# Fitting a minibinder to a GntR family regulator

An isoleucine sits on a helix of our target, a GntR family transcriptional regulator from Paenibacillus, with a pair of arginines just one turn further along. This meeting of oily and charged surface is where a 69-residue helical minibinder is modelled to dock.

Target sequence: MRLPIQINENSAEPLYHQIESQLRALIVSGQLTENTLLPSNRELAQSLGCSLITIRRVYQDLEAEGLLRSRQGSGTFVAKVDAEAGTRQLRQAAEEAIRAAVDAGRAAGLKRAELERLFADELDRRCGQEAGDREEPS

Starting binder: PSWDGMMLEIEQLLEAQGYDAEDILQKFWDIQPEGDYAALERLMEEYEVSDEVKAFMRKIFNYHKEHLQ

The predicted pose of the binder on its target:
């Protein structure tokens, strides 16, 4: 199978971290469901153009987190994940990070409008406009 | 050269020289975040790696310490 993983070679972030975070997100979101068979270490390393040890570490880390499991002679599979609990945990972490950012901005004297503009600018830089975010004329 | 590119190159060099690249690189990976040069020298002595491999492993180790710490 081919995984929808995008490598940014211009990033200072090592490839294992880029691969690991994207694969974790696919599993937690449910895009890769329980018992999905993943590519072998060698197949994925060849597909992404990285060392075999990089992929082995990615799979090891995700297995230690309970997101993957290995079966001798059969390969590596997506483990059973409580997707609702994982989604709630990620949402809560995002809410806490946003709260902290607002608090810091207020401590620096930023007014509501300035905070709104700063946040909107960061969203535009990092997320871009998605089709679902556009208002359609009616 | 990137750290990931050098890790691929050292993997290929180790294989070409007949070493068990997987075993060596698992340990080499584990010691890089700590920046412990004594651990690096012990690893290289343990596996009796060639001088070419030693030079390259030190290059990678220095790179990691300088750019990924």
């Amino acid at each position: 199978m081919r995984l929808p993983i995008q490598i940014n070679e211009n990033s200072a972030e090592p490839l294992y971290h880029q691969i690991e975070s994207q694969l974790r997100a696919l599993i937690v979101s449910g895009q890769l469901t329980e018992n999905t068979l993943l590519p072998s270490n060698r197949e994925l390393a060849q597909s992404l153009g990285c060392s075999l040890i990089t992929i082995r570490r990615v799979y090891q880390d995700l297995e230690a987190e309970g997101l993957l499991r290995s079966r001798q002679g059969s390969g590596t599979f997506v483990a059973k994940v409580d997707a609702e609990a994982g989604t709630r945990q990620l949402r809560q972490a995002a809410e806490e990070a946003i709260r902290a950012a607002v608090d810091a901005g207020r401590a620096a004297g930023l007014k509501r409008a300035e905070l709104e503009r700063l946040f909107a600018d960061e969203l535009d830089r990092r997320c871009g406009q998605e089709a679902g975010d556009r208002e359609e004329p009616s | 050269p990137s750290w990931d590119g050098m890790m691929l190159e050292i993997e290929q060099l180790l294989e070409a020289q007949g070493y068990d690249a997987e075993d060596i690189l698992q340990k080499f990976w584990d010691i890089q975040p700590e920046g412990d040069y004594a651990a690096l020298e012990r690893l290289m002595e343990e596996y009796e790696v060639s001088d070419e491999v030693k030079a390259f492993m030190r290059k990678i180790f220095n790179y990691h310490k300088e750019h990924l710490q």

That isoleucine is Ile53, and the arginines are Arg56 and Arg57. The binder's second helix lies against them, while its first helix meets the target around Pro14, Leu15, Ser51 and Leu52.

Each design below is made from the best one so far, the parent, and compared with it. All structures and binding outcomes are computed, and none has been measured.

## 1. Trp3Phe and Glu11Asp

If you tried Trp3Phe with Glu11Asp, what would you expect for binding?

Prediction: A steep decline.

In the parent, Trp3 rests on the target's Pro14, while Glu11 hydrogen-bonds to the target backbone at Leu52 and Ile53. Both replacements are similar in chemistry but smaller, and the variant has no reliable docked position. Lost reach is a plausible cause, though either mutation could be responsible.

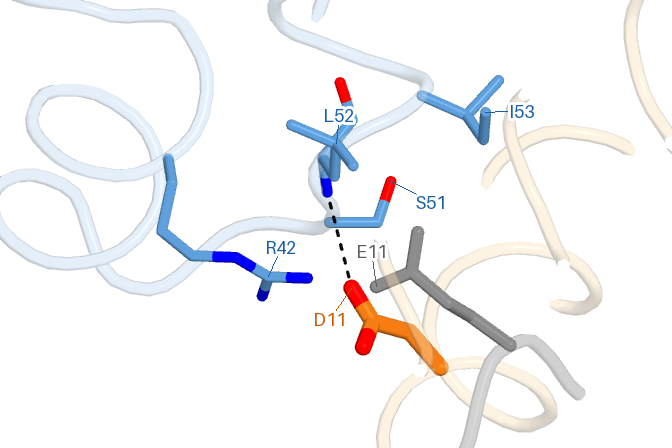
Glu11Asp, with the old side chain in gray, the new one in orange, and target residues Arg42, Ser51, Leu52 and Ile53 in blue. In every panel, a dashed line is a polar contact in that particular model; the text counts only contacts that most of the models share.

## 2. Val49Leu

Does binding survive Val49Leu intact?

Prediction: Yes, essentially unchanged.

Position 49 lies in a binder loop, where neither valine nor leucine keeps steady contact with the target. The extra carbon seems to matter little, and the parent stays.

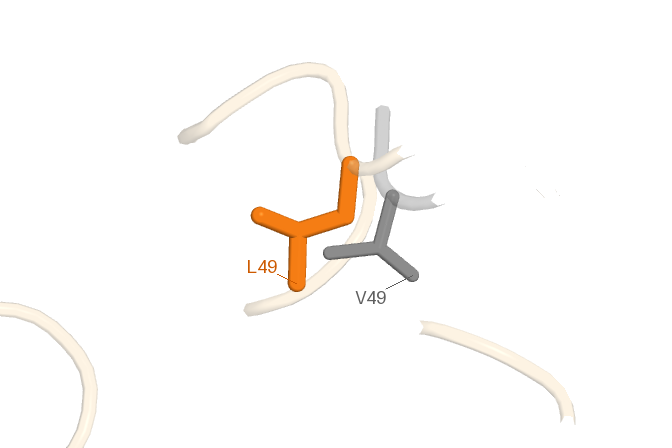
Val49Leu, with no target residue near enough to draw.

## 3. Glu11Arg

Is complex formation favoured or disfavoured by Glu11Arg?

Prediction: Strongly disfavoured.

Glu11 meets the target backbone at the start of a helix, where exposed NH groups typically welcome a negatively charged hydrogen-bond acceptor. Arginine is a positively charged donor, which may explain why no convincing complex emerges.

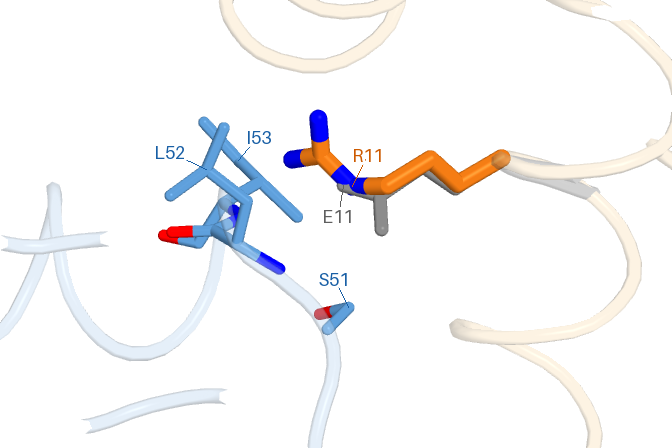
Glu11Arg laid onto the parent's pose, beside target residues Ser51, Leu52 and Ile53.

## 4. Asp30Glu

In which direction does Asp30Glu shift affinity?

Prediction: Sharply downward.

Asp30, on the binder's second helix, forms a salt bridge with the target's Arg57. Glutamate keeps the charge, yet the binder can no longer be placed with confidence. This position apparently depends on side-chain length too.

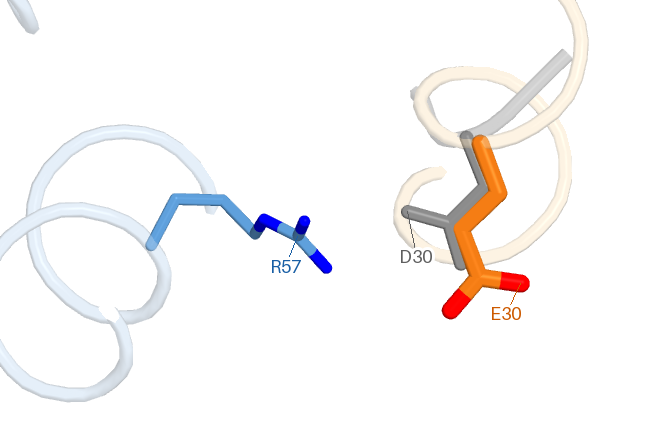
Asp30Glu laid onto the parent's pose, beside the target's Arg57.

## 5. Gln26Glu and Pro33Glu

Do Gln26Glu and Pro33Glu make a stronger binder than the parent, or a weaker one?

Prediction: A stronger binder.

Gln26 lies against the target's Ile53 and hydrogen-bonds to its Gln60. Glu26 instead forms a salt bridge with the target's Arg56 and a backbone hydrogen bond to its Arg57. Further along the second helix, Pro33 has no steady target contact, and Glu33 only grazes the target's Tyr16. The binder's Glu22 stops packing against Arg56.

An added negative charge beside the arginines is the likeliest benefit, though neither mutation is tested alone. This design becomes the parent.

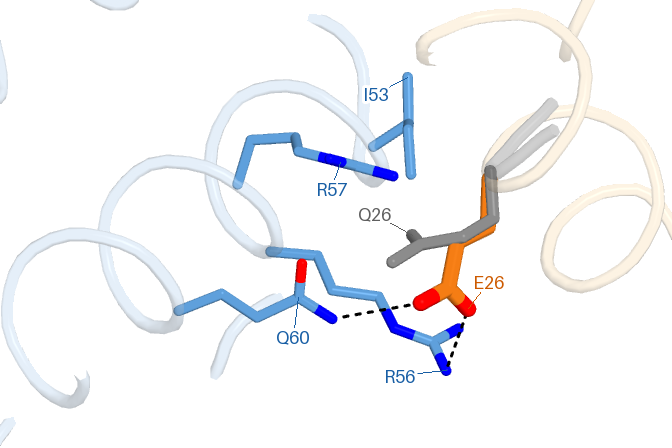
Gln26Glu among target residues Ile53, Arg56, Arg57 and Gln60.

## 6. Asp30Gln

Does the Asp30Gln variant bind more tightly than the parent?

Prediction: No, much less tightly.

Neutral glutamine gives up the salt bridge to the target's Arg57 and finds no lasting contact in return. The binder's Glu26 also loses its backbone hydrogen bond to that arginine. Together with Asp30Glu, this suggests that position 30 needs both a negative charge and a short side chain.

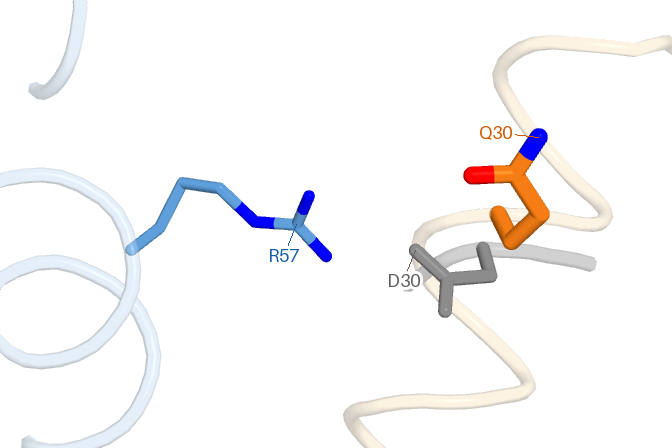
Asp30Gln beside the target's Arg57.

## 7. Glu11Leu and Glu22Val

What would you anticipate for binding from Glu11Leu with Glu22Val?

Prediction: A large decline.

Leu11 leans on the target's Ile53 but cannot make glutamate's hydrogen bond to the Leu52 backbone. Val22 touches the target's Arg56 without the former salt bridge. The whole binder shifts: its Asp4 trades a hydrogen bond to the target's Leu15 for one to Thr54, and its Trp29 leaves the target's Tyr16. The new contacts seem a poor exchange for the old arrangement.

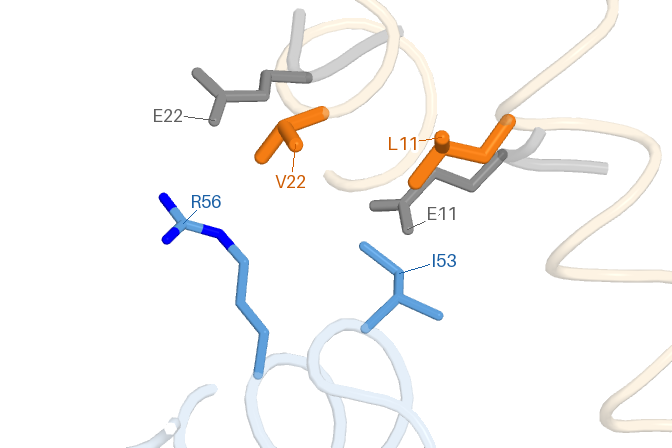
Glu11Leu and Glu22Val near target residues Ile53 and Arg56, with the parent laid onto the new pose.

## 8. Trp3Tyr and Leu68Phe

Does binding come through Trp3Tyr and Leu68Phe intact?

Prediction: No, it weakens greatly.

Trp3 and Leu68, from opposite ends of the binder chain, both touch the target's Pro14. Phe68 keeps that contact, but Tyr3 has no stable hold on the target. Losing tryptophan's broad ring may be the cost, although the bulkier Phe68 could contribute.

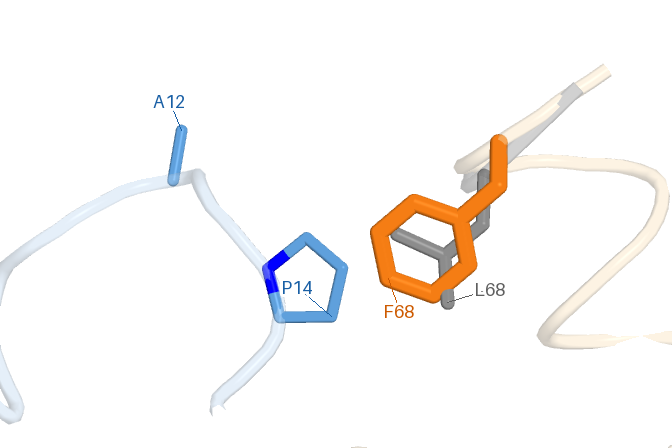
Leu68Phe near target residues Ala12 and Pro14.

## 9. Glu22Ala and Asp23Glu

Do Glu22Ala and Asp23Glu favour or disfavour the complex?

Prediction: They favour it.

Glu22 sits against the target's Leu52 and forms a salt bridge with its Arg56, whereas Ala22 merely brushes that arginine. Position 23 stays off the interface before and after. Elsewhere, the binder's Glu26 gains a salt bridge to the target's Arg57, and its Trp3 reaches the target's Tyr16.

Trimming position 22 may let the binder settle better, but the effects of the two mutations cannot be separated. Both carry forward into the new parent.

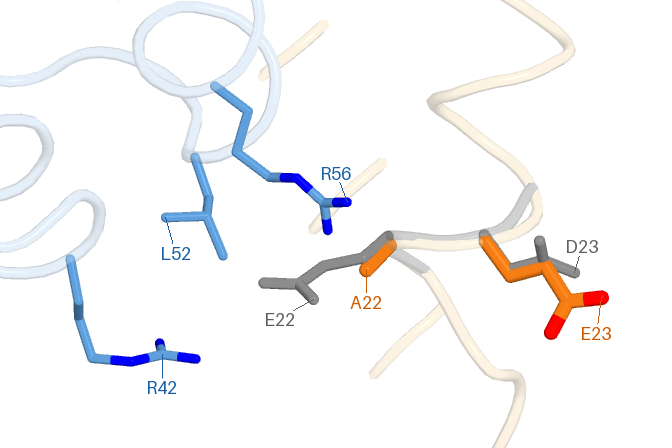
Glu22Ala and Asp23Glu with target residues Arg42, Leu52 and Arg56.

## 10. Trp3Gly and Met7His

Which way does affinity move with Trp3Gly and Met7His?

Prediction: Far downward.

Glycine removes the ring that spans the target's Pro14 and Tyr16, and it tends to loosen helices. Histidine replaces a methionine that only skims the target's Ser51 and Ile53. No dependable pose remains, with the missing tryptophan the more obvious suspect.

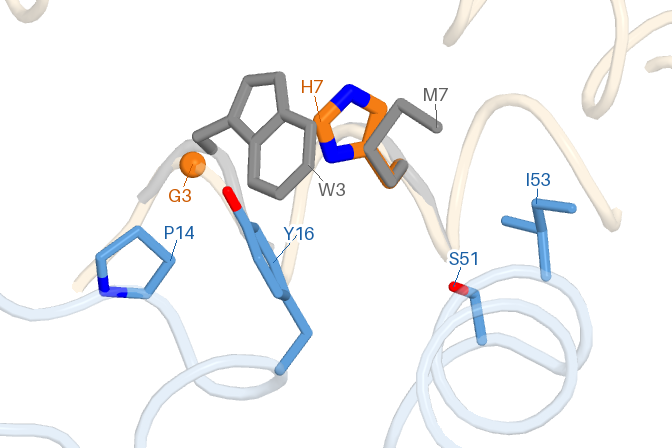
Trp3Gly and Met7His laid onto the parent's pose, with target residues Pro14, Tyr16, Ser51 and Ile53.

## 11. Leu8Phe and Glu26Ile

Is the variant with Leu8Phe and Glu26Ile a stronger binder or a weaker one?

Prediction: A much weaker one.

Phe8 sits against the target's Ser51, as leucine does. Ile26 touches the target's Arg56 but gives up the salt bridges to Arg56 and Arg57 and the hydrogen bonds to Arg57 and Gln60. The binder's Glu33 picks up a salt bridge to Arg57, apparently too little to replace that polar network.

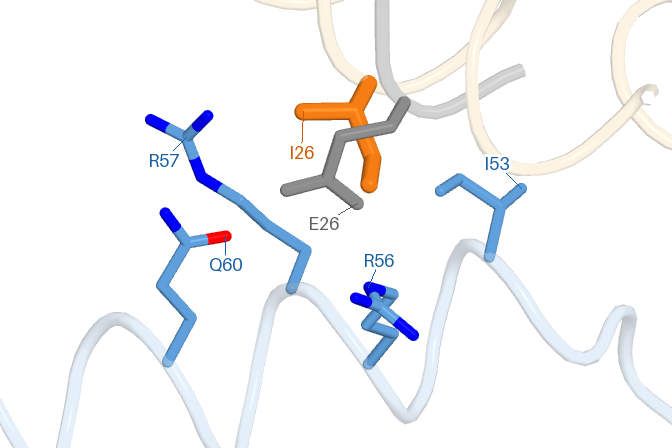
Glu26Ile among target residues Ile53, Arg56, Arg57 and Gln60.

## 12. Val53Ile

Does Val53Ile in the binder tighten its hold on the target?

Prediction: No, it binds about as tightly.

This position is on the binder's fourth helix, and neither side chain engages the target consistently. The conservative swap appears tolerated but is not kept.

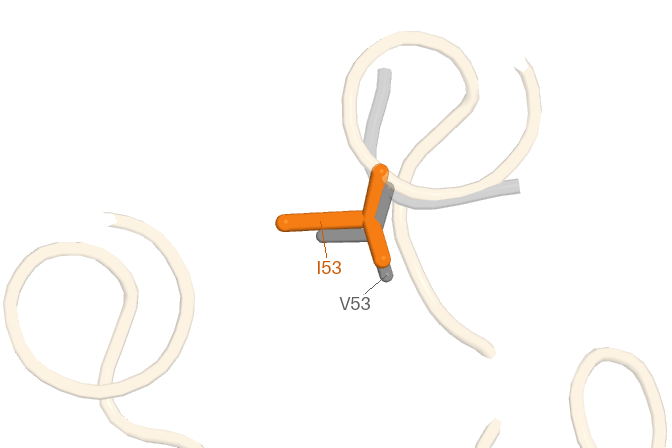
The binder's Val53Ile, with no target residue close enough to show.

## 13. Glu11Asp and Glu26Lys

If you combined Glu11Asp with Glu26Lys, what would happen to binding?

Prediction: A severe decline.

Aspartate shortens the side chain that reaches the target backbone at Leu52 and Ile53. Lysine puts a positive charge where Glu26 pairs with the target's Arg56 and Arg57. Either could explain why the variant fails to dock convincingly.

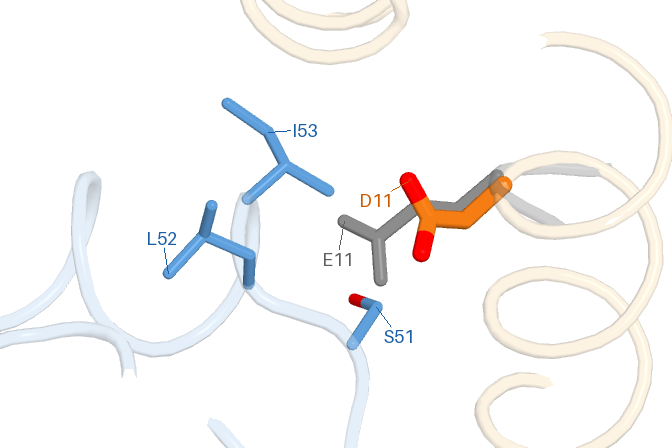
Glu11Asp laid onto the parent's pose, near target residues Ser51, Leu52 and Ile53.

## 14. Trp3Ile and Trp29Gln

Does binding withstand Trp3Ile and Trp29Gln?

Prediction: No, it weakens drastically.

The binder's Trp29 nestles among the target's Tyr16, Ile53, Thr54 and Arg57, while its Trp3 covers the target's Pro14 and Tyr16. With both rings gone, the binder's placement is uncertain, probably because so much packing surface disappears.

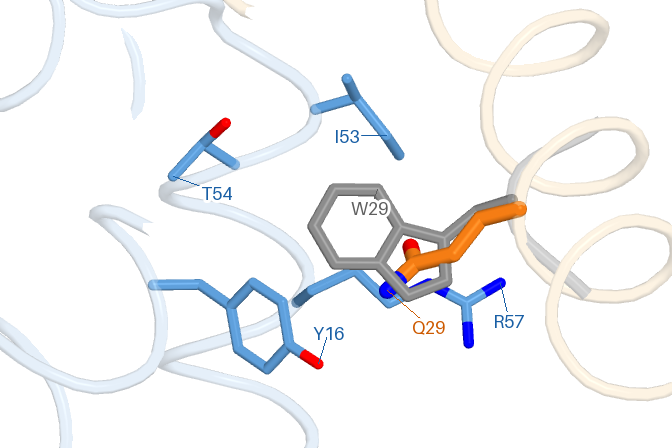
Trp29Gln laid onto the parent's pose, among target residues Tyr16, Ile53, Thr54 and Arg57.

## 15. Leu25Val

Does Leu25Val push affinity up or down?

Prediction: Down, by a wide margin.

Leu25 reaches from the binder's second helix to the target's Ile53. Valine is also hydrophobic, but it is shorter and less suited to helices. Either property might account for the lack of a trustworthy pose.

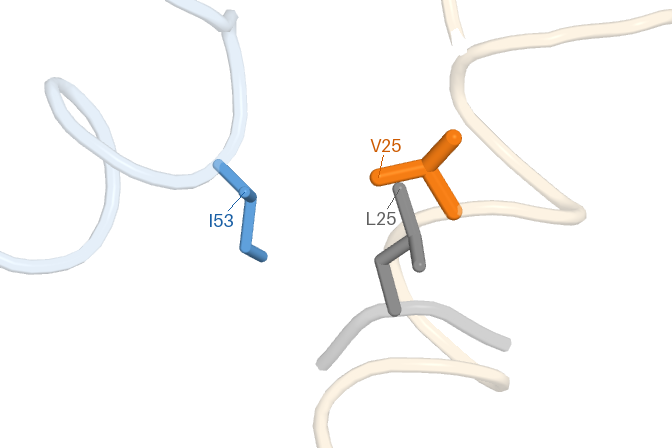
Leu25Val beside the target's Ile53.

## 16. Ala22Asp and Trp29Tyr

Which better describes the variant with Ala22Asp and Trp29Tyr: a stronger binder than the parent, or a weaker one?

Prediction: A far weaker one.

Ala22 only lightly touches the target's Arg56, and aspartate could in principle pair with it, but no well-defined complex forms. Tyrosine may be too small to fill tryptophan's place between the target's Tyr16 and its Ile53 helix. Aspartate may also destabilise the binder's second helix.

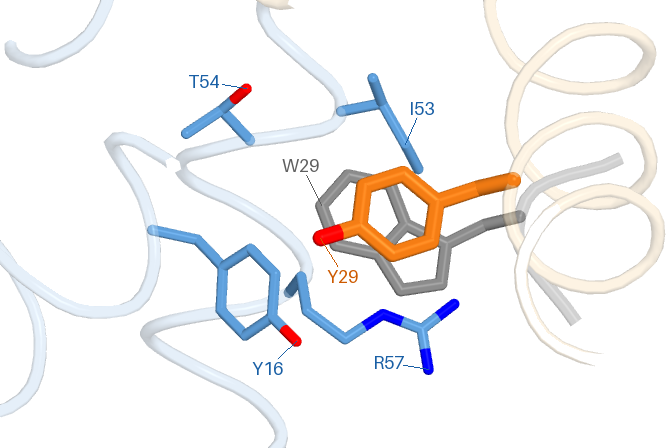
Trp29Tyr with target residues Tyr16, Ile53, Thr54 and Arg57.

## 17. Phe56Leu

Does the Phe56Leu variant bind more tightly than the parent?

Prediction: Yes, more tightly.

Neither residue at this position on the binder's fourth helix holds a steady contact with the target. The binder's Glu11 even loses its hydrogen bond to the target's Ile53 backbone, so the contacts do not explain the gain. A change in the binder's internal packing is one possibility. This design becomes the parent.

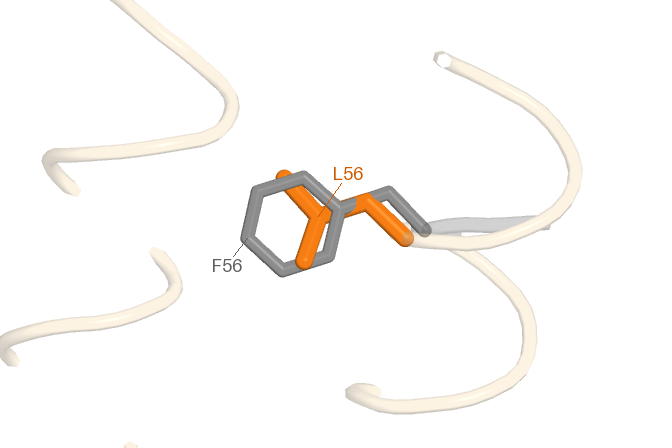
The binder's Phe56Leu, with no target residue within drawing range.

## 18. Glu11Gln and Trp29Gln

What outcome for binding would you expect from Glu11Gln with Trp29Gln?

Prediction: A major decline.

Gln11 keeps glutamate's length but removes the charge facing the target's Leu52 backbone. Gln29 replaces the broad ring beside the target's Tyr16 and Ile53 with a slim polar chain. The binder finds no clear pose, and both losses may contribute.

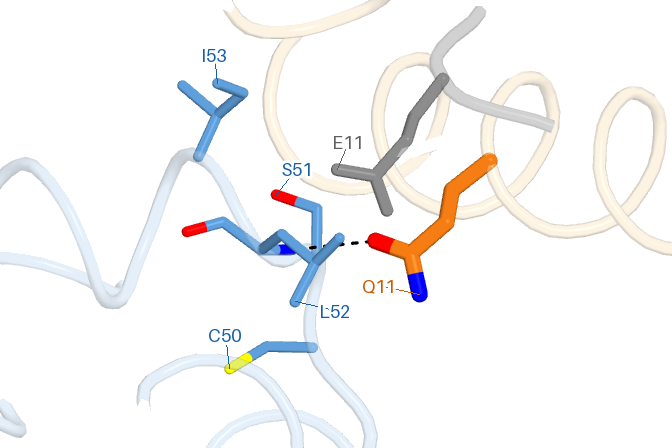
Glu11Gln near target residues Cys50, Ser51, Leu52 and Ile53.

## What this target wants from a binder

The best design overall is design 17, which carries Glu22Ala, Asp23Glu, Gln26Glu, Pro33Glu and Phe56Leu. It is predicted to bind far better than the starting binder, and its interface is modelled with confidence.

Final binder: PSWDGMMLEIEQLLEAQGYDAAEILEKFWDIQEEGDYAALERLMEEYEVSDEVKALMRKIFNYHKEHLQ

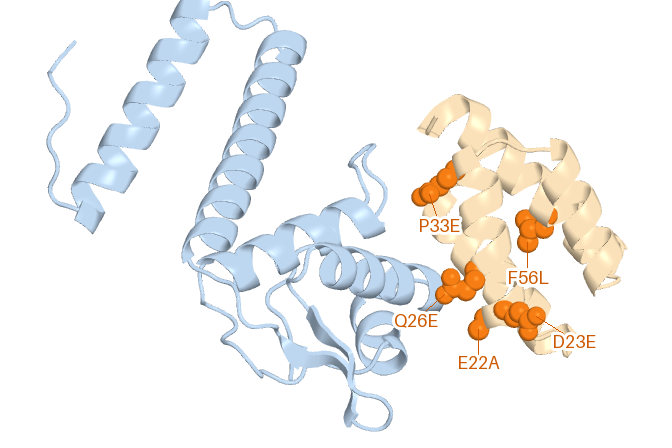
The final complex, with the target in pale blue, the binder in pale orange, and side chains that differ from the start as orange spheres.

The predictions favour well-placed acids on the binder: Glu11 facing the start of the target's Leu52 helix, Glu26 engaging its Arg56, Arg57 and Gln60, and the shorter Asp30 paired with its Arg57. Not every salt bridge is needed, since the best design has alanine at position 22.

They also favour large hydrophobic side chains: Leu25 on the target's Ile53, Trp29 between its Tyr16 and the Ile53 helix, and Trp3 over its Pro14 and Tyr16. The case for the tryptophans is less direct, because each is only mutated alongside another residue. The binder's Asp4, Leu8 and Leu68 round out the interface, and away from it, leucine is preferred to phenylalanine at binder position 56.

On this computed evidence, avoid removing or reversing the negative charge at binder positions 11 and 26, lengthening or neutralising Asp30, and shrinking Leu25 or either tryptophan.